# Redesigning a nanobody against TusB

The target was the sulfurtransferase complex subunit TusB from Methylococcaceae.

Target sequence: MLHLISQASANQTLLQRTATGDCLVFFGDAVFRLMSDTGFALALAGEMNRVHVYALLPDLETRGIEASEIPPGITLIGYDQLVALTVEEPVIQSWR

Starting nanobody, numbered sequentially along the chain: EVQLVESGGGLVQAGGSLRLSCVASGITVSNRIIAWYRQPPGNERDWVATITDVHNNYADSVKGRFTVSRDNAKNTLYLQMNSLEPEDTATYYCWDMMKKIWGQGTLVTVSS

Folding the sequences together gives this model.
């Protein structure tokens, strides 16, 4: 399943609703949730063997977030690959 | 049918260099998220590097020594491995993260 996360909320139920092998894409203001010293980023780092985590690099850049400020296991993608992921994944959940 | 075929593995002395290739068929590598993994003898597969449309990322153990790249004309991805160490000995796999498909692997042996 592909999870598209644009929600800036610190709610941790997102991870409880993911299954092994799911893809999570953080974009928009949700990229703030990925900052390494947040409780959510620490919880997410513990799940990276179970789920595949992506972040939209343009959205990090416009918010002044450096790649070094997020967990190193997160895959940085552009718009073309975000679209390609939505084409490839048969089931998509949006978190707004 | 999508296939990934690794090649370029072999025996190399410590401190040496090797270039691995991952040739894709059934997909175009230019828009794919491809990762390199390695499986040391008797161990699980470890992530090595990922190439995306905007970023290349590396495991700390290989950062500064390994470089990923792609050649769209040949539909091929490369892993350039420099300053090889005996602990780099493994079977190396390419992985299409979007299709969730592994290659067959290529063996790299680094002797001291």
């Amino acid at each position: 399943m592909l999870h598209l996360i644009s929600q800036a909320s610190a709610n941790q139920t997102l991870l409880q609703r993911t299954a092994t092998g799911d893809c999570l894409v953080f974009f928009g203001d949700a990229v703030f949730r990925l900052m390494s010293d947040t409780g959510f980023a620490l919880a997410l780092a513990g799940e990276m063997n179970r789920v595949h985590v992506y972040a939209l690099l343009p959205d990090l850049e416009t918010r002044g977030i450096e790649a070094s400020e997020i967990p190193p296991g997160i895959t940085l993608i552009g718009y073309d690959q975000l679209v390609a992921l939505t084409v490839e994944e048969p089931v998509i959940q949006s978190w707004r | 049918e999508v296939q990934l075929v690794e090649s370029g593995g072999g025996l190399v002395q410590a401190g040496g260099s090797l270039r691995l290739s991952c040739v894709a068929s059934g997909i175009t590598v230019s828009n794919r998220i491809i990762a390199w993994y390695r499986q040391p003898p008797g161990n699980e597969r470890d992530w090595v590097a990922t190439i995306t449309d905007v970023h290349n990322n590396y495991a700390d153990s290989v950062k500064g020594r390994f470089t990923v790249s792609r050649d769209n004309a040949k539909n091929t991805l490369y892993l350039q491995m420099n300053s090889l160490e005996p602990e780099d000995t493994a079977t190396y796999y390419c992985w299409d993260m979007m299709k969730k498909i592994w290659g067959q692997g290529t063996l790299v042996t680094v002797s001291s």

Every structure and binding outcome described here was predicted by computation rather than measured.

## 1. D53H

The D53H candidate ranked worse than the starting nanobody, which remained the parent sequence. Binder D53 had hydrogen-bonded to the backbone of target G78 and Q81, despite lying near the like-charged D80. With histidine, the complex could not be modelled reliably, perhaps because the ring was too bulky for so close an approach.

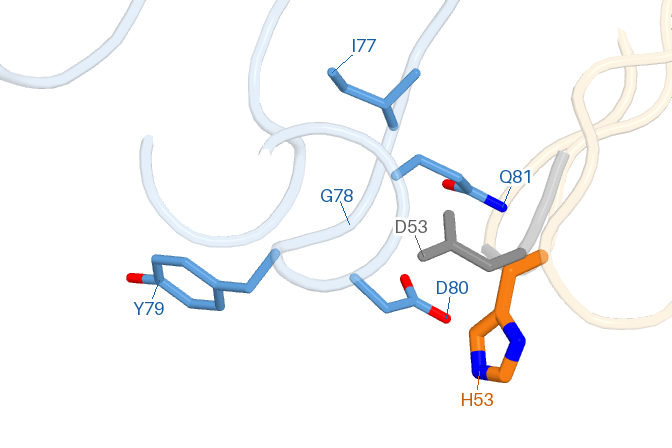
Binder change D53H, with the old side chain in gray, the new one in orange and target residues I77 to Q81 in blue. Here and below, any dashes link polar atoms that lie close in one sampled model; the description keeps to bonds found in a majority of the models.

## 2. I33L

I33L left predicted binding about the same and was not kept. Leucine lay against target Y54, I77, Q81 and L85 just as isoleucine had, suggesting that this largely hydrophobic patch accepted either branching pattern.

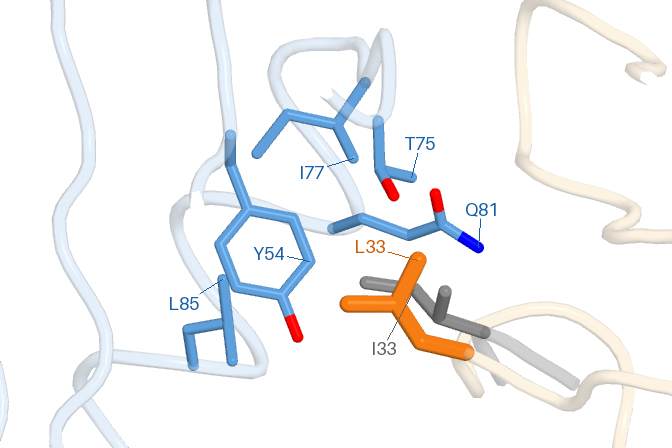
Binder change I33L among target Y54, I77, Q81 and L85.

## 3. R32E/D53S

R32E/D53S ranked level with the parent sequence, which stayed in place. Binder position 32 lost its salt bridge to target E88 but kept its backbone hydrogen bond to Q81. Serine at 53 removed the negative charge beside target D80 and hydrogen-bonded to D80 and Q81. A loss and a gain may have cancelled, or both changes may have mattered little.

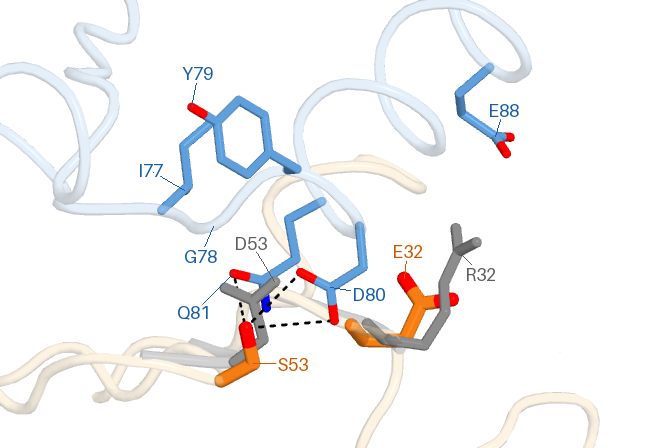
Binder changes R32E/D53S with target D80, Q81 and E88.

## 4. R32K/T52G

R32K/T52G was predicted to bind far more weakly and was dropped. In the parent sequence, R32 paired with target E88, while T52 hydrogen-bonded to the backbone of target L76 and rested against L76 and I77. The candidate gave no dependable binding arrangement. Since lysine retained the charge, losing the threonine side chain seemed the likelier cause, although the changes were not separated.

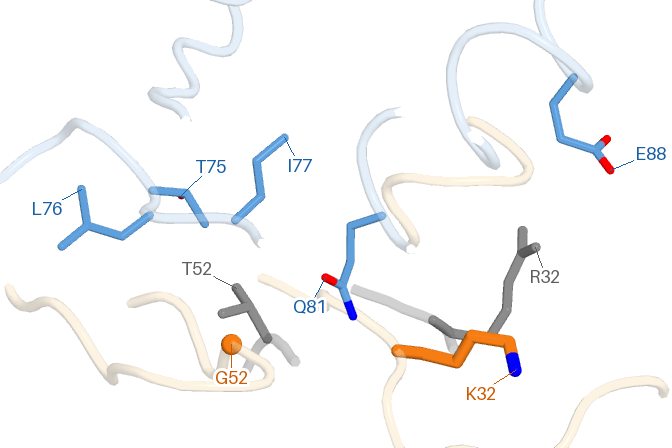
Binder changes R32K/T52G near target L76, I77 and E88.

## 5. W95F

W95F was predicted to bind more tightly and became the parent sequence. The tryptophan in CDR3 had made no consistent contact with the target, whereas phenylalanine settled against target H52. The smaller ring probably fitted beside the histidine more readily.

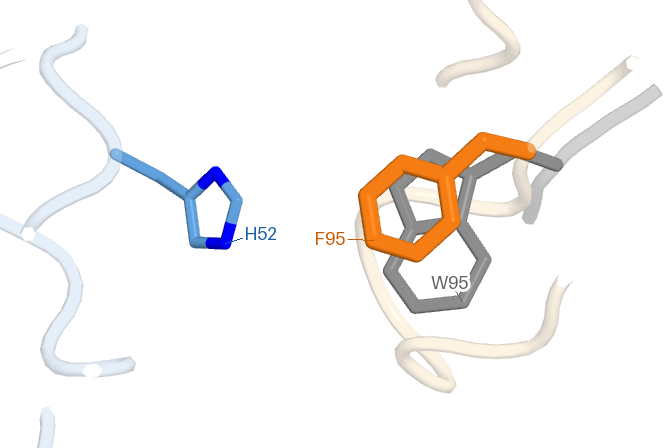
Binder change W95F beside target H52.

## 6. D53E/M97T

The D53E/M97T candidate ranked worse and was set aside. Its placement on the target was too uncertain to read. The longer glutamate may have disturbed the hydrogen bonds to the backbone of target G78 and Q81, or threonine may have fallen short of target Y54, which binder M97 had touched.

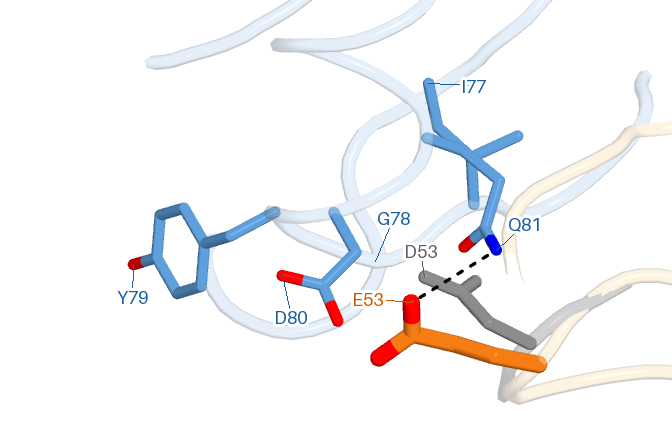
Binder change D53E with target G78, D80 and Q81.

## 7. M98R

With M98R, the nanobody was predicted to bind more weakly, so methionine stayed. Arginine formed a salt bridge to target E88 and kept contact with L85, but lost A84. Meanwhile, binder K99 lost its own pairing with E88. The new bridge therefore seemed only to displace an existing one, and added contact between binder W47 and target G73 did not compensate.

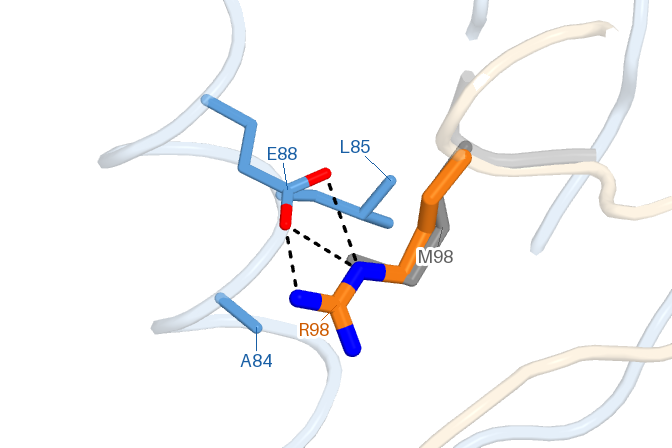
Binder change M98R against target A84, L85 and E88.

## 8. D53N/M98L

D53N/M98L ranked better and was carried forward alongside W95F. Asparagine gave up the hydrogen bonds to the backbone of target G78 and Q81, but replaced a likely repulsion from D80 with a hydrogen bond. Leucine covered the nonpolar target residues A84 and L85 without touching E88.

Elsewhere, binder W47 reached target G73, and binder N57 gained a hydrogen bond to the backbone of target I74. Binder I33 and T52 lost contact with target L85 and I77, respectively. Relief of the charge clash was a plausible benefit, but neither change could be credited alone.

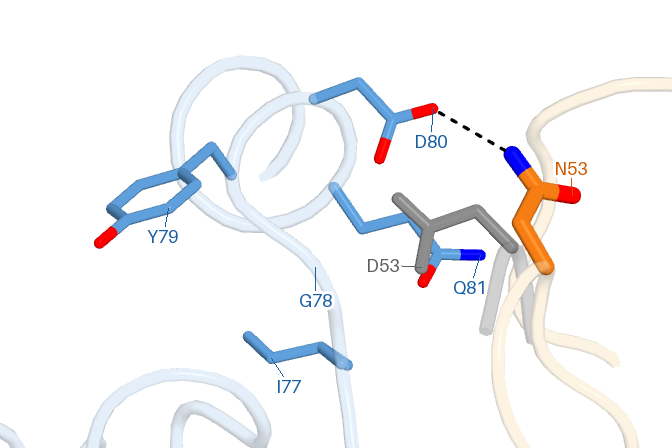
Binder change D53N alongside target G78, D80 and Q81.

## 9. I33V/T52Y

The pair I33V/T52Y ranked far worse and was discarded. No trustworthy model of the complex emerged. Valine shortened a side chain that had met target Y54, I77 and Q81, while tyrosine put a large ring where threonine had bonded to the backbone of target L76. Either could have upset the fit.

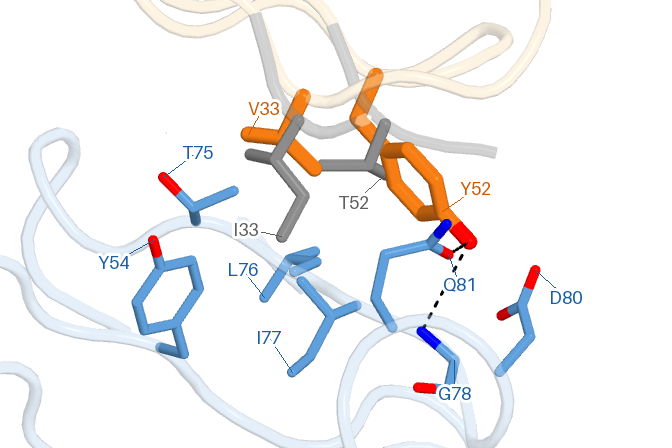
Binder changes I33V/T52Y with target Y54, L76, I77 and Q81.

## 10. K99T

K99T was predicted to bind more weakly, leaving the parent sequence unchanged. Lysine had lain along target E88 and formed a salt bridge with it, but the short, neutral threonine only grazed that residue. Binder N57 also lost its hydrogen bond to target I74. Position 99 appeared to need reach and positive charge.

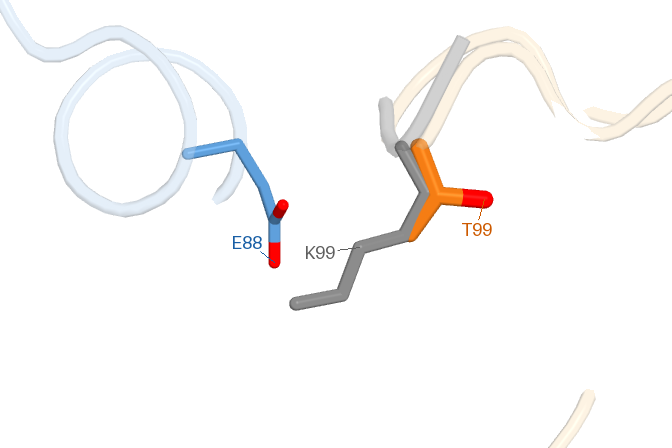
Binder change K99T beside target E88.

## 11. R32A/N56I

The R32A/N56I candidate ranked better and became the parent sequence. Alanine gave up the salt bridge to target E88 and merely brushed Q81, so that bridge was apparently dispensable. Binder position 56 had no persistent target contact before or after. The contacts did not explain the gain, and neither change was tested alone.

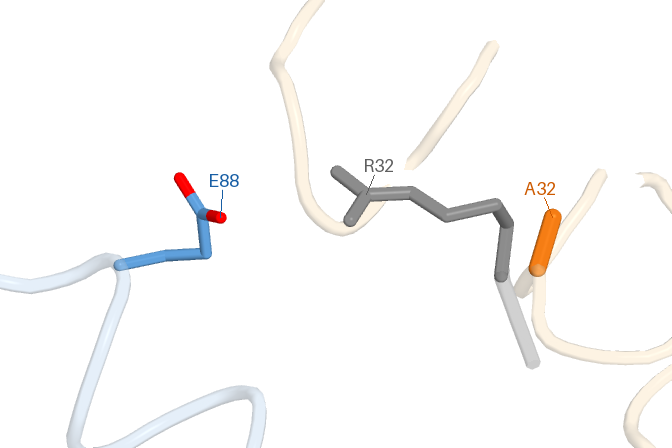
Binder change R32A near target E88.

## 12. L98S

L98S ranked worse and was not adopted. Leucine had covered target A84 and L85, whereas serine made only glancing contact with L85 and E88. Binder I33 regained contact with target I77 and L85, but this apparently could not replace the hydrophobic side chain at 98.

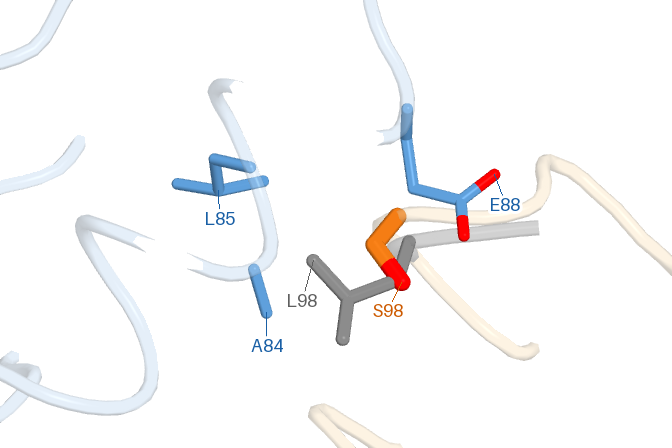
Binder change L98S with target A84, L85 and E88.

## 13. T52Y

On its own, T52Y was predicted to bind far more weakly, and threonine was retained. The nanobody again had no reliable placement, showing that tyrosine could do this without I33V. Together with the glycine candidate, this suggested that position 52 needed a compact side chain able to hydrogen-bond to the backbone of target L76.

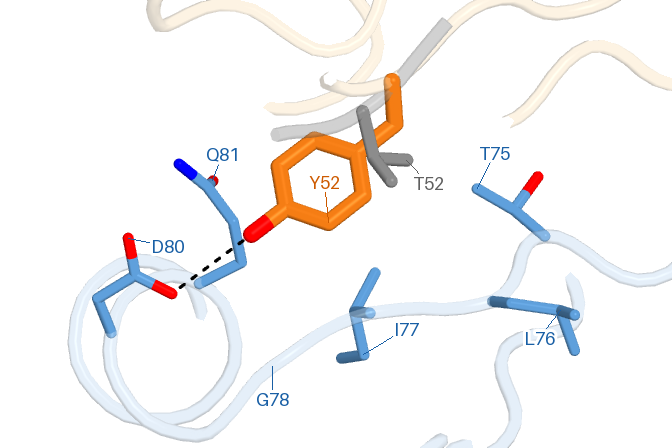
Binder change T52Y near target T75, L76 and I77.

## 14. T50V

T50V ranked worse than the parent sequence and was dropped. Valine, similar in shape to threonine, still touched target T75, but binder N57 lost its hydrogen bond to the backbone of target I74. The threonine hydroxyl may have helped to position this part of CDR2.

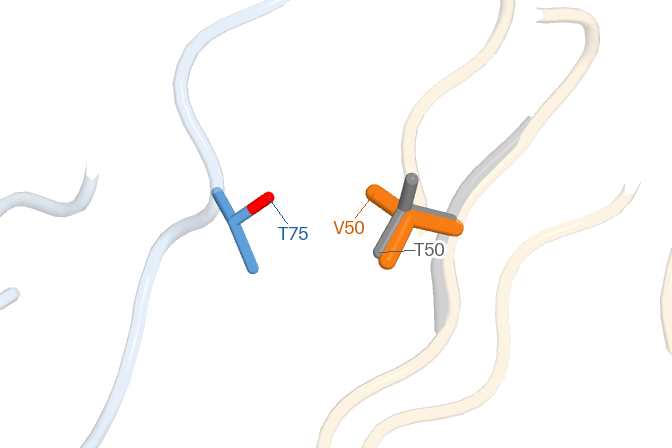
Binder change T50V beside target T75.

## 15. N53I

The N53I candidate was predicted to bind far more weakly and was rejected. Isoleucine still rested against target Q81 but lost the hydrogen bonds that asparagine had made to D80 and Q81. A branched hydrocarbon probably left these polar groups without suitable partners.

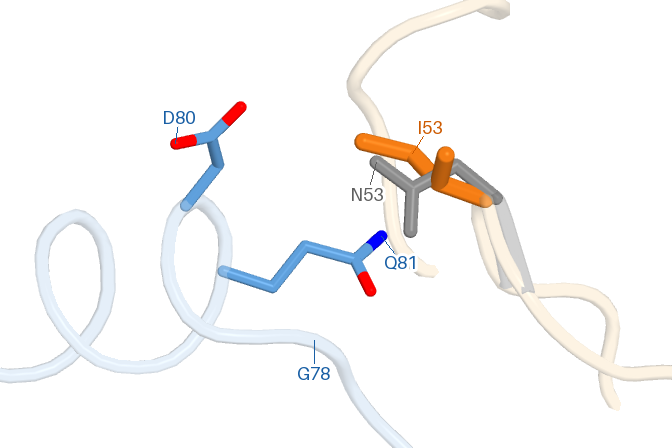
Binder change N53I with target G78, D80 and Q81.

## 16. H55R/L98F

H55R/L98F ranked far worse and was not kept. Arginine preserved the contact with target L76, and phenylalanine reached target Y54 and Q81 as well as A84 and L85. However, binder T50 came away from target T75, and binder N57 lost its hydrogen bond to the backbone of target P72. Either larger side chain might have shifted CDR2 out of position.

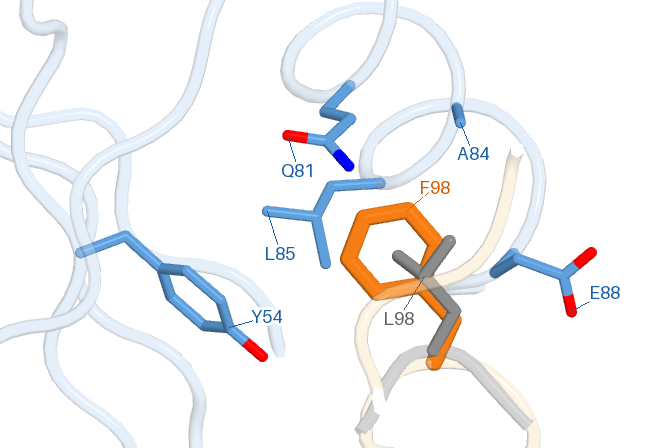
Binder change L98F among target Y54, Q81, A84 and L85.

## 17. V54N/K100A

With V54N/K100A, predicted binding was far weaker, and the parent sequence stood. Asparagine kept contact with target L57 and hydrogen-bonded to the backbone of G78, but lost I77. Alanine at 100 removed both the salt bridge to target E89 and the hydrogen bond to the backbone of G21. The hydrophobic and polar losses could each have contributed.

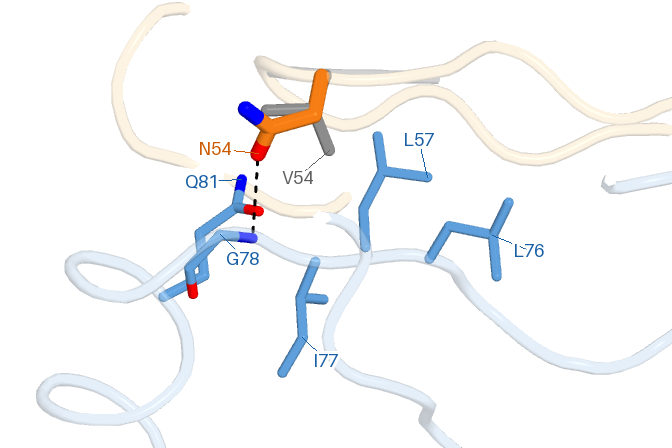
Binder change V54N near target L57, I77 and G78.

## 18. I33F/H55T

The I33F/H55T candidate ranked far worse and was discarded. Binder I33 had touched target Q81, and binder H55 had rested on target L76, but the new complex was too uncertain to interpret. Crowding by phenylalanine and loss of the histidine ring were both possible causes.

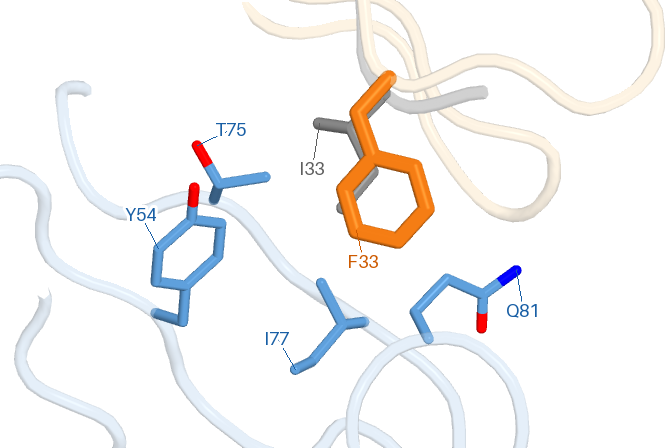
Binder change I33F with target Y54, I77 and Q81.

## Final design and what the predictions favored

The best design was candidate 11, which carried R32A/D53N/N56I/W95F/M98L. It ranked far better than the starting nanobody, and its interface was modelled with confidence.

Final sequence: EVQLVESGGGLVQAGGSLRLSCVASGITVSNAIIAWYRQPPGNERDWVATITNVHINYADSVKGRFTVSRDNAKNTLYLQMNSLEPEDTATYYCFDMLKKIWGQGTLVTVSS

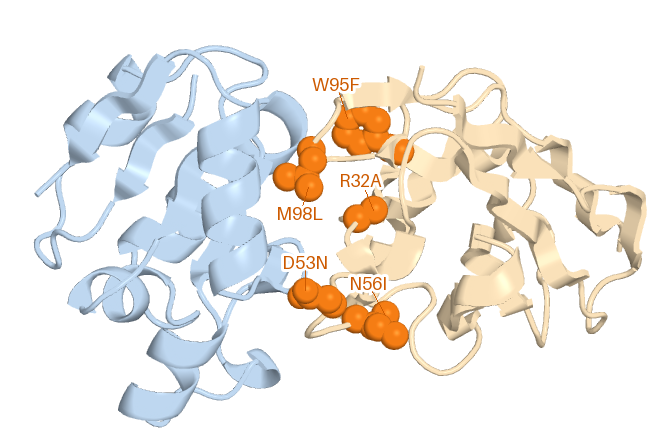
The final complex, with the target in pale blue, the binder in pale orange and the side chains that differ from the start as orange spheres.

The predictions favored a CDR2 with compact polar side chains. Binder T52 and N57 hydrogen-bonded to the target backbone, the former at L76 and the latter at P72 and I74. Neutral N53 partnered target D80 and Q81, and threonine was preferred to valine at binder position 50, against target T75.

Moderately sized hydrophobic or aromatic side chains suited the surrounding surface. Binder V54 met target L57 and I77, binder F95 and M97 together covered target H52 and Y54, and binder L98 lay on target A84 and L85. Binder I33, H55 and the framework residue W47 added further packing. Lysines at binder positions 99 and 100 matched the acidic target residues E88 and E89, while the arginine at binder position 32 could be spared.

Single changes argued against tyrosine at binder position 52, histidine or isoleucine at 53, arginine or serine at 98, and a short neutral residue at 99. Paired changes cautioned, less specifically, against glycine at 52, phenylalanine at 33 or 98, and replacing V54 and K100. The predictions did not favor gaining contacts at 98 when the K99 salt bridge or the N57 hydrogen bond to target P72 was lost in exchange.